Interviewer: The target is a bacterial RiboL-PSP-HEPN domain-containing protein, possibly just one domain of it: MDLNEKSETFKDGLRELEAMVGKTELAVIGGAETTPLITNNVNFYTKSFLISACAHLEMCIKEIVFEIAKDIDARLSSAAIPSSVIEWRLGQKKKSDSSLISKKLLSINMTKKEVDDLVSGNVYRTKEALALVGIELAAEKVQWELWKDSIQAIVTRRNNIVHHNDDASDLSLGDIRSYIKSIINYIDFVINACHFQHDIGLPTSNVPVA

The starting binder is an antibody Fv, numbered sequentially along each chain: VH: DVQLQESGPSLVKPSQTLSLTCSVTGDSIDDDSWSWIRKFPGNRLEYMGYVHRNGRRYYNPSLKSRISITRDTSKNQYYLDLNSVTTEDTATYYCANHSFEYWGQGTLVTVSA VL: DIVLTQSPATLSVTPGNSVSLSCRASQSVSFFLHWYQQKSHESPRLLIKYAEYRDSGIPSRFRGRGRGTRFRLSINSVETEDFGMYFCQQRYRRSITFGGGTKLEIK

The predicted pose of the binder on its target:
Amino acid sequence: MDLNEKSETFKDGLRELEAMVGKTELAVIGGAETTPLITNNVNFYTKSFLISACAHLEMCIKEIVFEIAKDIDARLSSAAIPSSVIEWRLGQKKKSDSSLISKKLLSINMTKKEVDDLVSGNVYRTKEALALVGIELAAEKVQWELWKDSIQAIVTRRNNIVHHNDDASDLSLGDIRSYIKSIINYIDFVINACHFQHDIGLPTSNVPVA
Amino acid sequence: DVQLQESGPSLVKPSQTLSLTCSVTGDSIDDDSWSWIRKFPGNRLEYMGYVHRNGRRYYNPSLKSRISITRDTSKNQYYLDLNSVTTEDTATYYCANHSFEYWGQGTLVTVSA
Amino acid sequence: DIVLTQSPATLSVTPGNSVSLSCRASQSVSFFLHWYQQKSHESPRLLIKYAEYRDSGIPSRFRGRGRGTRFRLSINSVETEDFGMYFCQQRYRRSITFGGGTKLEIK
Repeated sequence: MDLNEKSETFKDGLRELEAMVGKTELAVIGGAETTPLITNNVNFYTKSFLISACAHLEMCIKEIVFEIAKDIDARLSSAAIPSSVIEWRLGQKKKSDSSLISKKLLSINMTKKEVDDLVSGNVYRTKEALALVGIELAAEKVQWELWKDSIQAIVTRRNNIVHHNDDASDLSLGDIRSYIKSIINYIDFVINACHFQHDIGLPTSNVPVA
Repeated sequence: DVQLQESGPSLVKPSQTLSLTCSVTGDSIDDDSWSWIRKFPGNRLEYMGYVHRNGRRYYNPSLKSRISITRDTSKNQYYLDLNSVTTEDTATYYCANHSFEYWGQGTLVTVSA
Repeated sequence: DIVLTQSPATLSVTPGNSVSLSCRASQSVSFFLHWYQQKSHESPRLLIKYAEYRDSGIPSRFRGRGRGTRFRLSINSVETEDFGMYFCQQRYRRSITFGGGTKLEIK
């Protein structure tokens, strides 16, 4: 698994989107005589760009959570841990029929559907989804405090536009470019936190033992 | 406030193991990740590795076969062991937290016959 | 590995003048670059985190800027207490490396 390559794909999409926002800005400067479709509909393009930026963010976060879950399953598979030992340690009470299933090896088997249900672009949902797979975003205190409110505001604004008839008349194309840059930085933060907190790609033999 | 203090020998012979202790006060060792950094003569700093708050470890690949970082949560201490030292391991050794906001005072370790 | 090259190696300045220290990364480290000061016989002191954010208690005359591969630390109106070594450090995607340092000394 290469989390870096996957995240670069989403960031490249965001960079392309930022470039399109910039071209749209230039078209607006050219005026209604040269670009009337764009110049007369700036608010629509602004809202559309914001929705697209947030979609890129959501898909990136979903892929990160899914890839970490896949890495955990690969490590569990290599260790061949009986599920019954873990069920016993966790105090799980089961009907007698569950003992037949307990011969299976421990796995998570997190599906993309389950990831979709955990992640929405909301930074607190992202924090919870990553915590499920062992990543504590708030442990990176300075970065978490830097991004949590600004990214949450961007996502909330998208939600208001989509669900609550927010006309977004106060947003400019310059604001959208700034938001895309912030989203790219936030993705970098999330990936960095994963690298320092989840030892992705290391063999299980390198996991510390007492 | 958080304070870190290195302790251990100041002189180690070549081929021996360099062993250092970092004592942490003002915070629980369970609540952060803890690193070792060294500064060579000539002011070059090298990151050596860390022990994560969950007990997992990361080692600089250049040291991977020689380094061990461990911790003892009951003593609120973490440790550096560097095996098979040479004179090129002569440096000032620092302990620090994960964010490098808190550093120990540093301890000079000389590797000499 | 990500190599950080600091320049100049030594910078002589009269107190009251302003200076700018350079740190160049061999590949992008986004904004995950930090600056430290180390005076003689002291441990490193965090000045600037994440390229531009001063750590608590750091005077406003210290300013960081940069992104990607090029970073600068500016010290406006250098004071006598500012003389010492300055290091940049990156922590990008499991990589942690330091620059070779810049010595700031009195002219």

Where does it sit?

Designer: On a mostly helical patch and its neighbouring loops. The light-chain aromatics cover target Val142, Gln143, Leu146, Trp147 and the helix from Asn185 to Asn192. Both chains meet at target Phe196, and binder arginines pair with target Glu8, Glu136, Asp188 and Asp199. All structures and binding outcomes here are computed, and none is measured in an assay. Each mutant is compared with the template, the best design so far.

Interviewer: Which way does binding move with heavy-chain Glu101Tyr + light-chain Arg93Phe?

Designer: Sharply downward, by prediction, with no reliable pose. In the template, Arg93 in CDR-L3 forms a salt bridge with target Glu8 and hydrogen bonds to Asn4 and Ser7, while Glu101 in CDR-H3 only grazes target Val142. A rigid ring may fit poorly at either position, but the pair can't be separated.

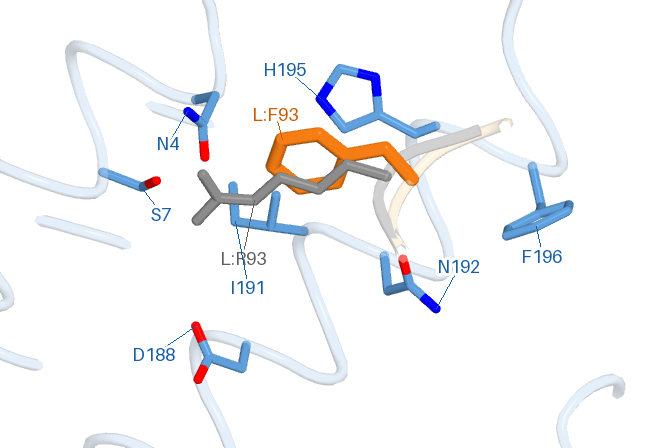
Light-chain Arg93Phe near target Asn4, Asn192 and His195, with the old side chain gray, the new one orange and target residues blue. In every panel, a dashed line is a polar contact in that particular model; some don't hold up in repeat predictions, and the text doesn't count them.

Interviewer: Is heavy-chain Arg56Trp + light-chain Tyr92Thr a gain-of-binding mutant?

Designer: No, it is predicted to lose binding heavily, and its placement is uncertain. Arg56 in CDR-H2 pairs with target Asp199, though it also lies near the positive target Arg75. Tyr92 in CDR-L3 hardly contacts the target. Either tryptophan's bulk or the loss of the tyrosine ring could be responsible.

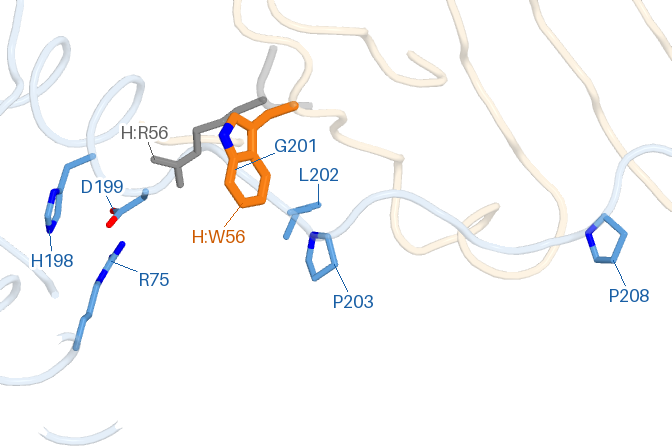
Heavy-chain Arg56Trp near target Arg75, His198 and Asp199.

Interviewer: What happens with heavy-chain Arg53His + light-chain Phe32Ile?

Designer: Predicted binding decreases greatly, again without a trustworthy pose. The mutations remove the CDR-H2 arginine that pairs with target Glu136 and the CDR-L1 ring lying against target Asp188, Phe189 and Asn192. Branched isoleucine may be a poor substitute for that flat surface.

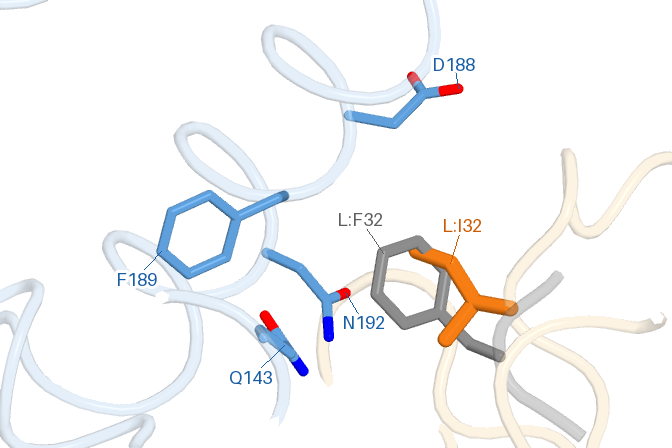
Light-chain Phe32Ile near target Asp188, Phe189 and Asn192.

Interviewer: Which binds more tightly, heavy-chain Arg53Ser or the template?

Designer: Neither; they look equivalent in the predictions, so the template stays. Serine gives up the salt bridge to target Glu136 and makes no lasting contact. That bridge seems dispensable, which points suspicion at light-chain Phe32Ile in the previous mutant.

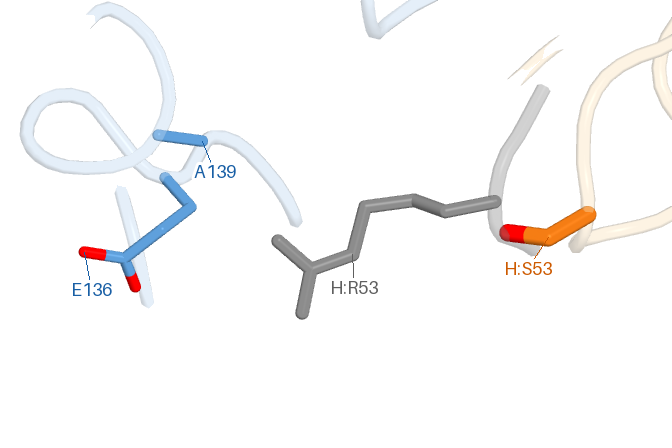
Heavy-chain Arg53Ser near target Glu136 and Ala139.

Interviewer: Is heavy-chain His98Tyr a gain or a loss?

Designer: A predicted gain, and it becomes the template. Histidine at this CDR-H3 position rests on target Phe196. Tyrosine keeps that contact and also lies against and hydrogen-bonds to target Glu140, plausibly thanks to its longer reach. Heavy-chain Tyr50 adds packing on Phe196, and heavy-chain Asn54 bonds to the backbone of target Gln197.

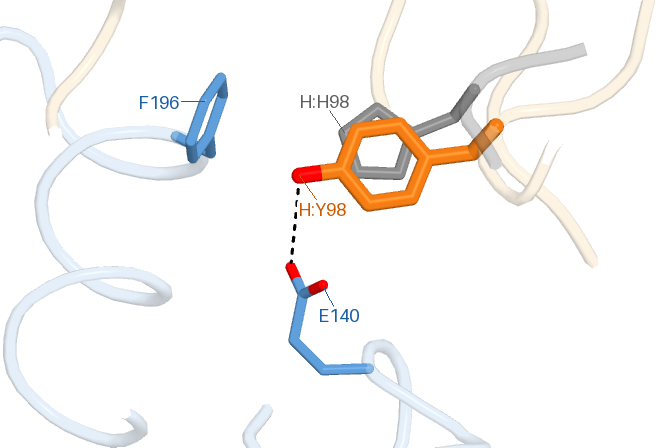
Heavy-chain His98Tyr near target Glu140 and Phe196.

Interviewer: What consequence does heavy-chain His52Tyr + light-chain Arg91Gln have?

Designer: Modelled binding becomes stronger, and both mutations carry forward. In CDR-H2, His52 simply leans on target Gln197, whereas tyrosine packs against and hydrogen-bonds to both Gln197 and Glu140. In CDR-L3, Gln91 keeps the arginine's backbone bond to target Asn192 and its contact with Phe196. The new bonds suggest the tyrosine helps, but it isn't tested alone.

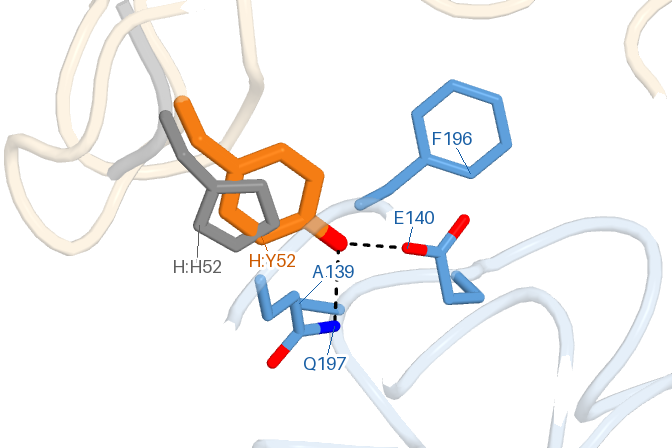
Heavy-chain His52Tyr near target Glu140, Phe196 and Gln197.

Interviewer: In which direction does heavy-chain Asp31Phe take binding?

Designer: Predicted binding deteriorates. This CDR-H1 aspartate only brushes target Lys141, and phenylalanine finds no steady partner. Perhaps a mild charge attraction is lost, but the contacts explain little.

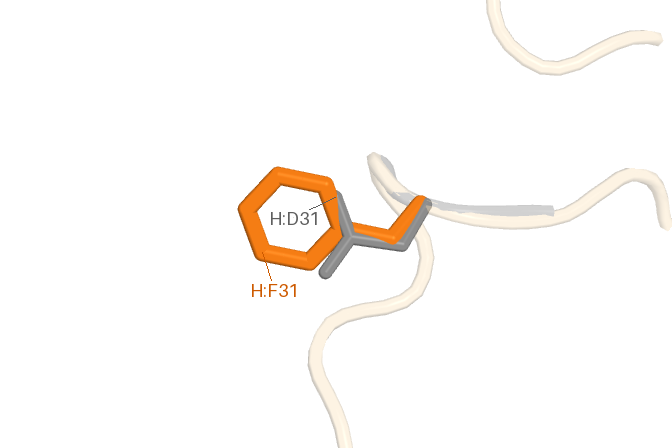
Heavy-chain Asp31Phe, with the old binder laid onto the new pose and no target residue near enough to draw.

Interviewer: Does light-chain Phe32Asn gain binding?

Designer: No, the prediction is a large loss, with no dependable pose. The template's ring covers target Asp188 and Asn192. Although those residues are polar, a small amide doesn't replace it. Together with the isoleucine mutant, this suggests the spot needs a broad, flat side chain.

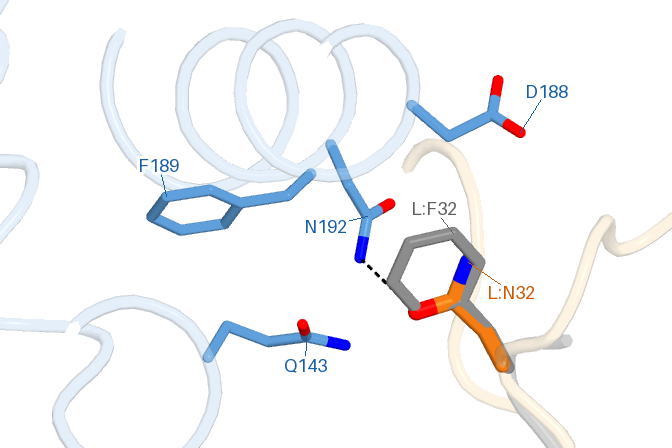
Light-chain Phe32Asn near target Asp188, Phe189 and Asn192.

Interviewer: What happens on introducing heavy-chain Tyr98His + Ser99Arg?

Designer: Predicted binding increases, making this the template. Tyr98 is by now only packing on target Phe196; the restored histidine does that and hydrogen-bonds to target Glu140, so this bond doesn't require tyrosine. Next door, Ser99 has no stable contact, and arginine brings a like charge near target Lys141, which hardly explains a gain. Light-chain Arg93 and Arg94 add packing on target Ile191 and Asp199, so the benefit may be indirect.

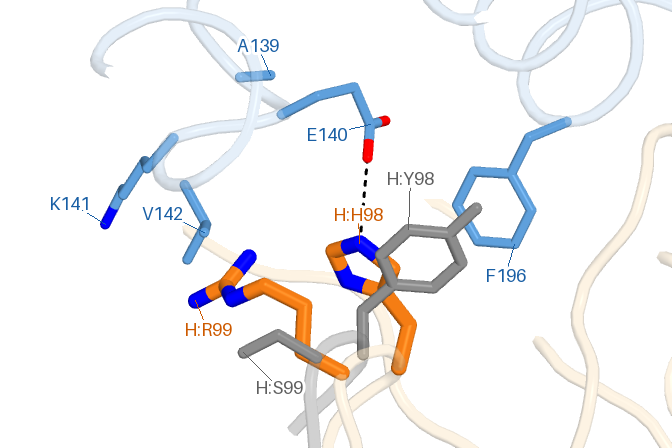
Heavy-chain Tyr98His + Ser99Arg near target Glu140, Lys141 and Phe196.

Interviewer: Compare heavy-chain Arg56Asn with the template. Which is tighter?

Designer: They are predicted to be about equal, and arginine stays. Arg56 now runs along target Gln197, His198 and Asp199, with a salt bridge to Asp199 and a hydrogen bond to the Phe196 backbone. Asparagine keeps the backbone bond and the Gln197 contact, which may matter more than the charge.

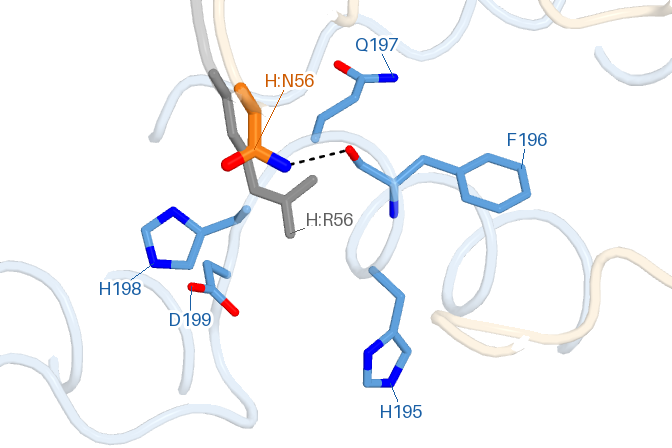
Heavy-chain Arg56Asn near target Phe196, Gln197 and Asp199.

Interviewer: Gain or loss for heavy-chain Tyr52Asn + light-chain Tyr92Thr?

Designer: Seemingly a large loss, going by the model, and the pose shifts. Tyr52 sits on target Phe196 and Gln197, whereas asparagine ends up at Asp199 and Ile200. Heavy-chain Tyr50 also loses its hold on Phe196. The ring at 52 may anchor the loop, but Thr92, as peripheral as the tyrosine it replaces, could share the blame.

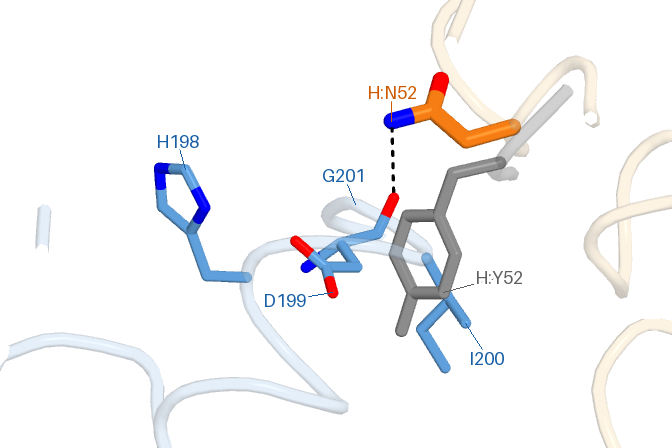
Heavy-chain Tyr52Asn near target Asp199 and Ile200, with the old binder laid onto the new pose.

Interviewer: What does heavy-chain Arg56Gly + light-chain Tyr92His do to binding?

Designer: It becomes much weaker in the prediction. Unlike asparagine, glycine keeps none of Arg56's contacts with target Phe196 through Asp199, and it may loosen the loop. His92 merely skims target Asn192. Still, every mutant replacing Tyr92 has fared badly, so that ring may support the binder's own structure, though it never changes alone.

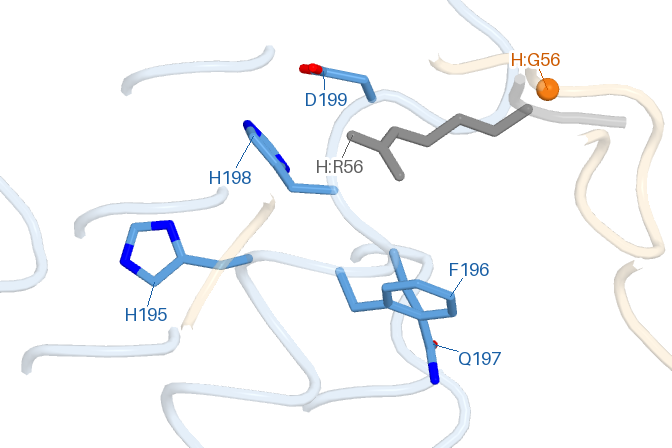
Heavy-chain Arg56Gly near target Phe196, Gln197 and Asp199.

Interviewer: Which way does it go with heavy-chain Arg99Trp + light-chain Phe31His?

Designer: Computed binding deteriorates. Tryptophan removes the like charge near target Lys141 and settles against Glu140 and Phe196, which looks favorable. In CDR-L1, however, Phe31 touches target Gln143, Trp147 and Asn185; histidine adds a hydrogen bond to Gln143 but loses Trp147. That lost aromatic contact is a possible cause.

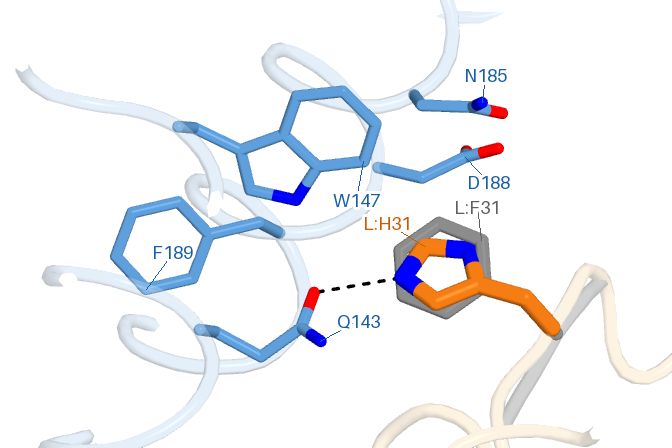
Light-chain Phe31His near target Gln143, Trp147 and Asn185.

Interviewer: Should heavy-chain Asn54Tyr + light-chain Phe31Asn count as a gain?

Designer: No, it is expected to lose binding. Asn31 hydrogen-bonds to target Gln143 but gives up the packing on Gln143, Trp147 and Asn185. In CDR-H2, Asn54 only grazes the target, and tyrosine finds no firm contact. The pose moves, pulling heavy-chain Tyr50 and Tyr52 off target Phe196. Either mutation could contribute.

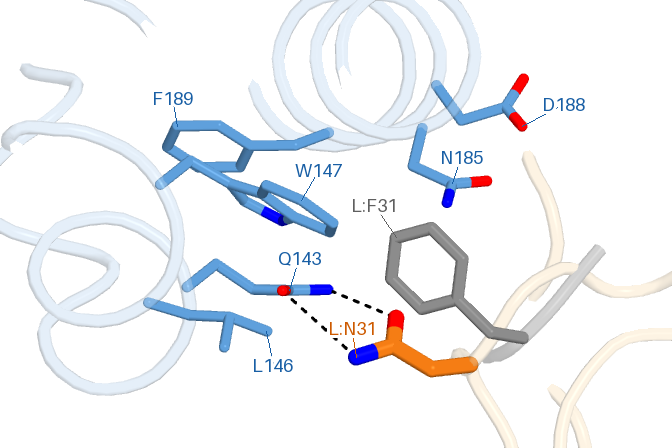
Light-chain Phe31Asn near target Gln143, Trp147 and Asn185.

Interviewer: And what happens with light-chain Phe31Tyr + Arg93Leu?

Designer: Binding is predicted to increase, and both mutations are kept. Tyr31 retains the ring against target Trp147 and Asn185 while adding hydrogen bonds to Gln143 and Trp147. Leu93 gives up the salt bridge to target Glu8 but escapes the like charge of Lys11. It packs against target Asn4, Ile191 and His195 and keeps the backbone bond to Asn192. Both look sensible, though their shares are unknown.

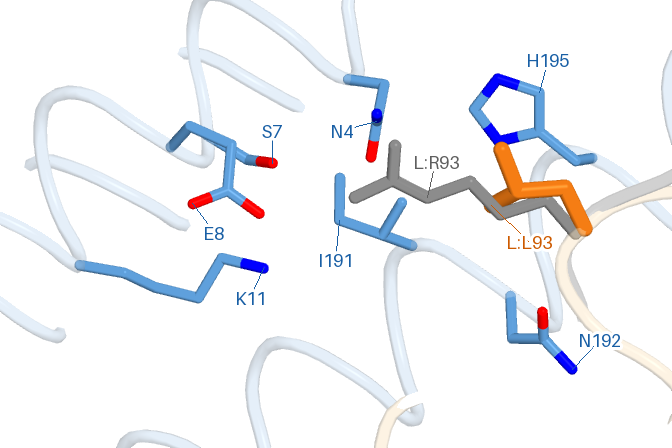
Light-chain Arg93Leu near target Asn4, Glu8, Lys11, Ile191 and His195.

Interviewer: Which design is best overall?

Designer: That one, with a confidently modelled interface and far better predicted binding than the start. It carries heavy-chain His52Tyr + Ser99Arg and light-chain Phe31Tyr + Arg91Gln + Arg93Leu, with heavy-chain His98 restored.

Its sequence is: VH: DVQLQESGPSLVKPSQTLSLTCSVTGDSIDDDSWSWIRKFPGNRLEYMGYVYRNGRRYYNPSLKSRISITRDTSKNQYYLDLNSVTTEDTATYYCANHRFEYWGQGTLVTVSA VL: DIVLTQSPATLSVTPGNSVSLSCRASQSVSYFLHWYQQKSHESPRLLIKYAEYRDSGIPSRFRGRGRGTRFRLSINSVETEDFGMYFCQQQYLRSITFGGGTKLEIK

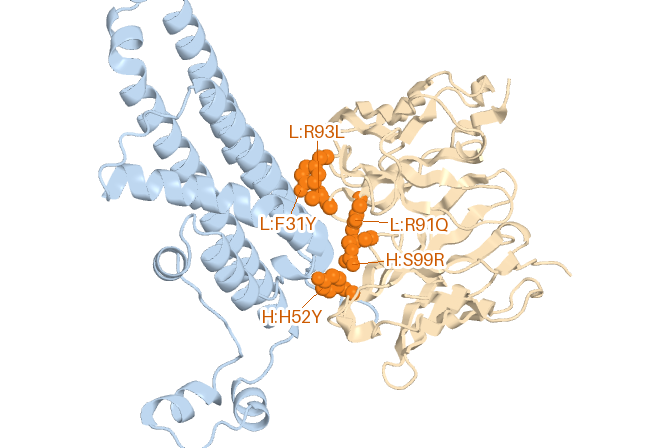
The whole final complex, with the target pale blue, the binder pale orange and side chains that differ from the start as orange spheres.

Interviewer: So what does this target want from a binder?

Designer: The predictions favor rings that can also hydrogen-bond. Heavy-chain Tyr50, Tyr52 and His98 surround target Phe196 while bonding to its backbone, Glu140 and Gln197. Light-chain Tyr31 does similar work at target Trp147 and Gln143, beside the plain ring of light-chain Phe32 over target Asp188 through Asn192. Heavy-chain position 56 seems to need a donor for the target backbone, whether arginine or asparagine, and light-chain 93 accepts leucine against target Ile191 and His195.

Several salt bridges appear optional, although those of light-chain Arg67 and Arg94 are untested. The predictions argue against shrinking the rings at light-chain 31 and 32 or heavy-chain 52, and against adding aromatics where they find no partner, as at heavy-chain 31. More tentatively, they favor leaving light-chain Tyr92 alone.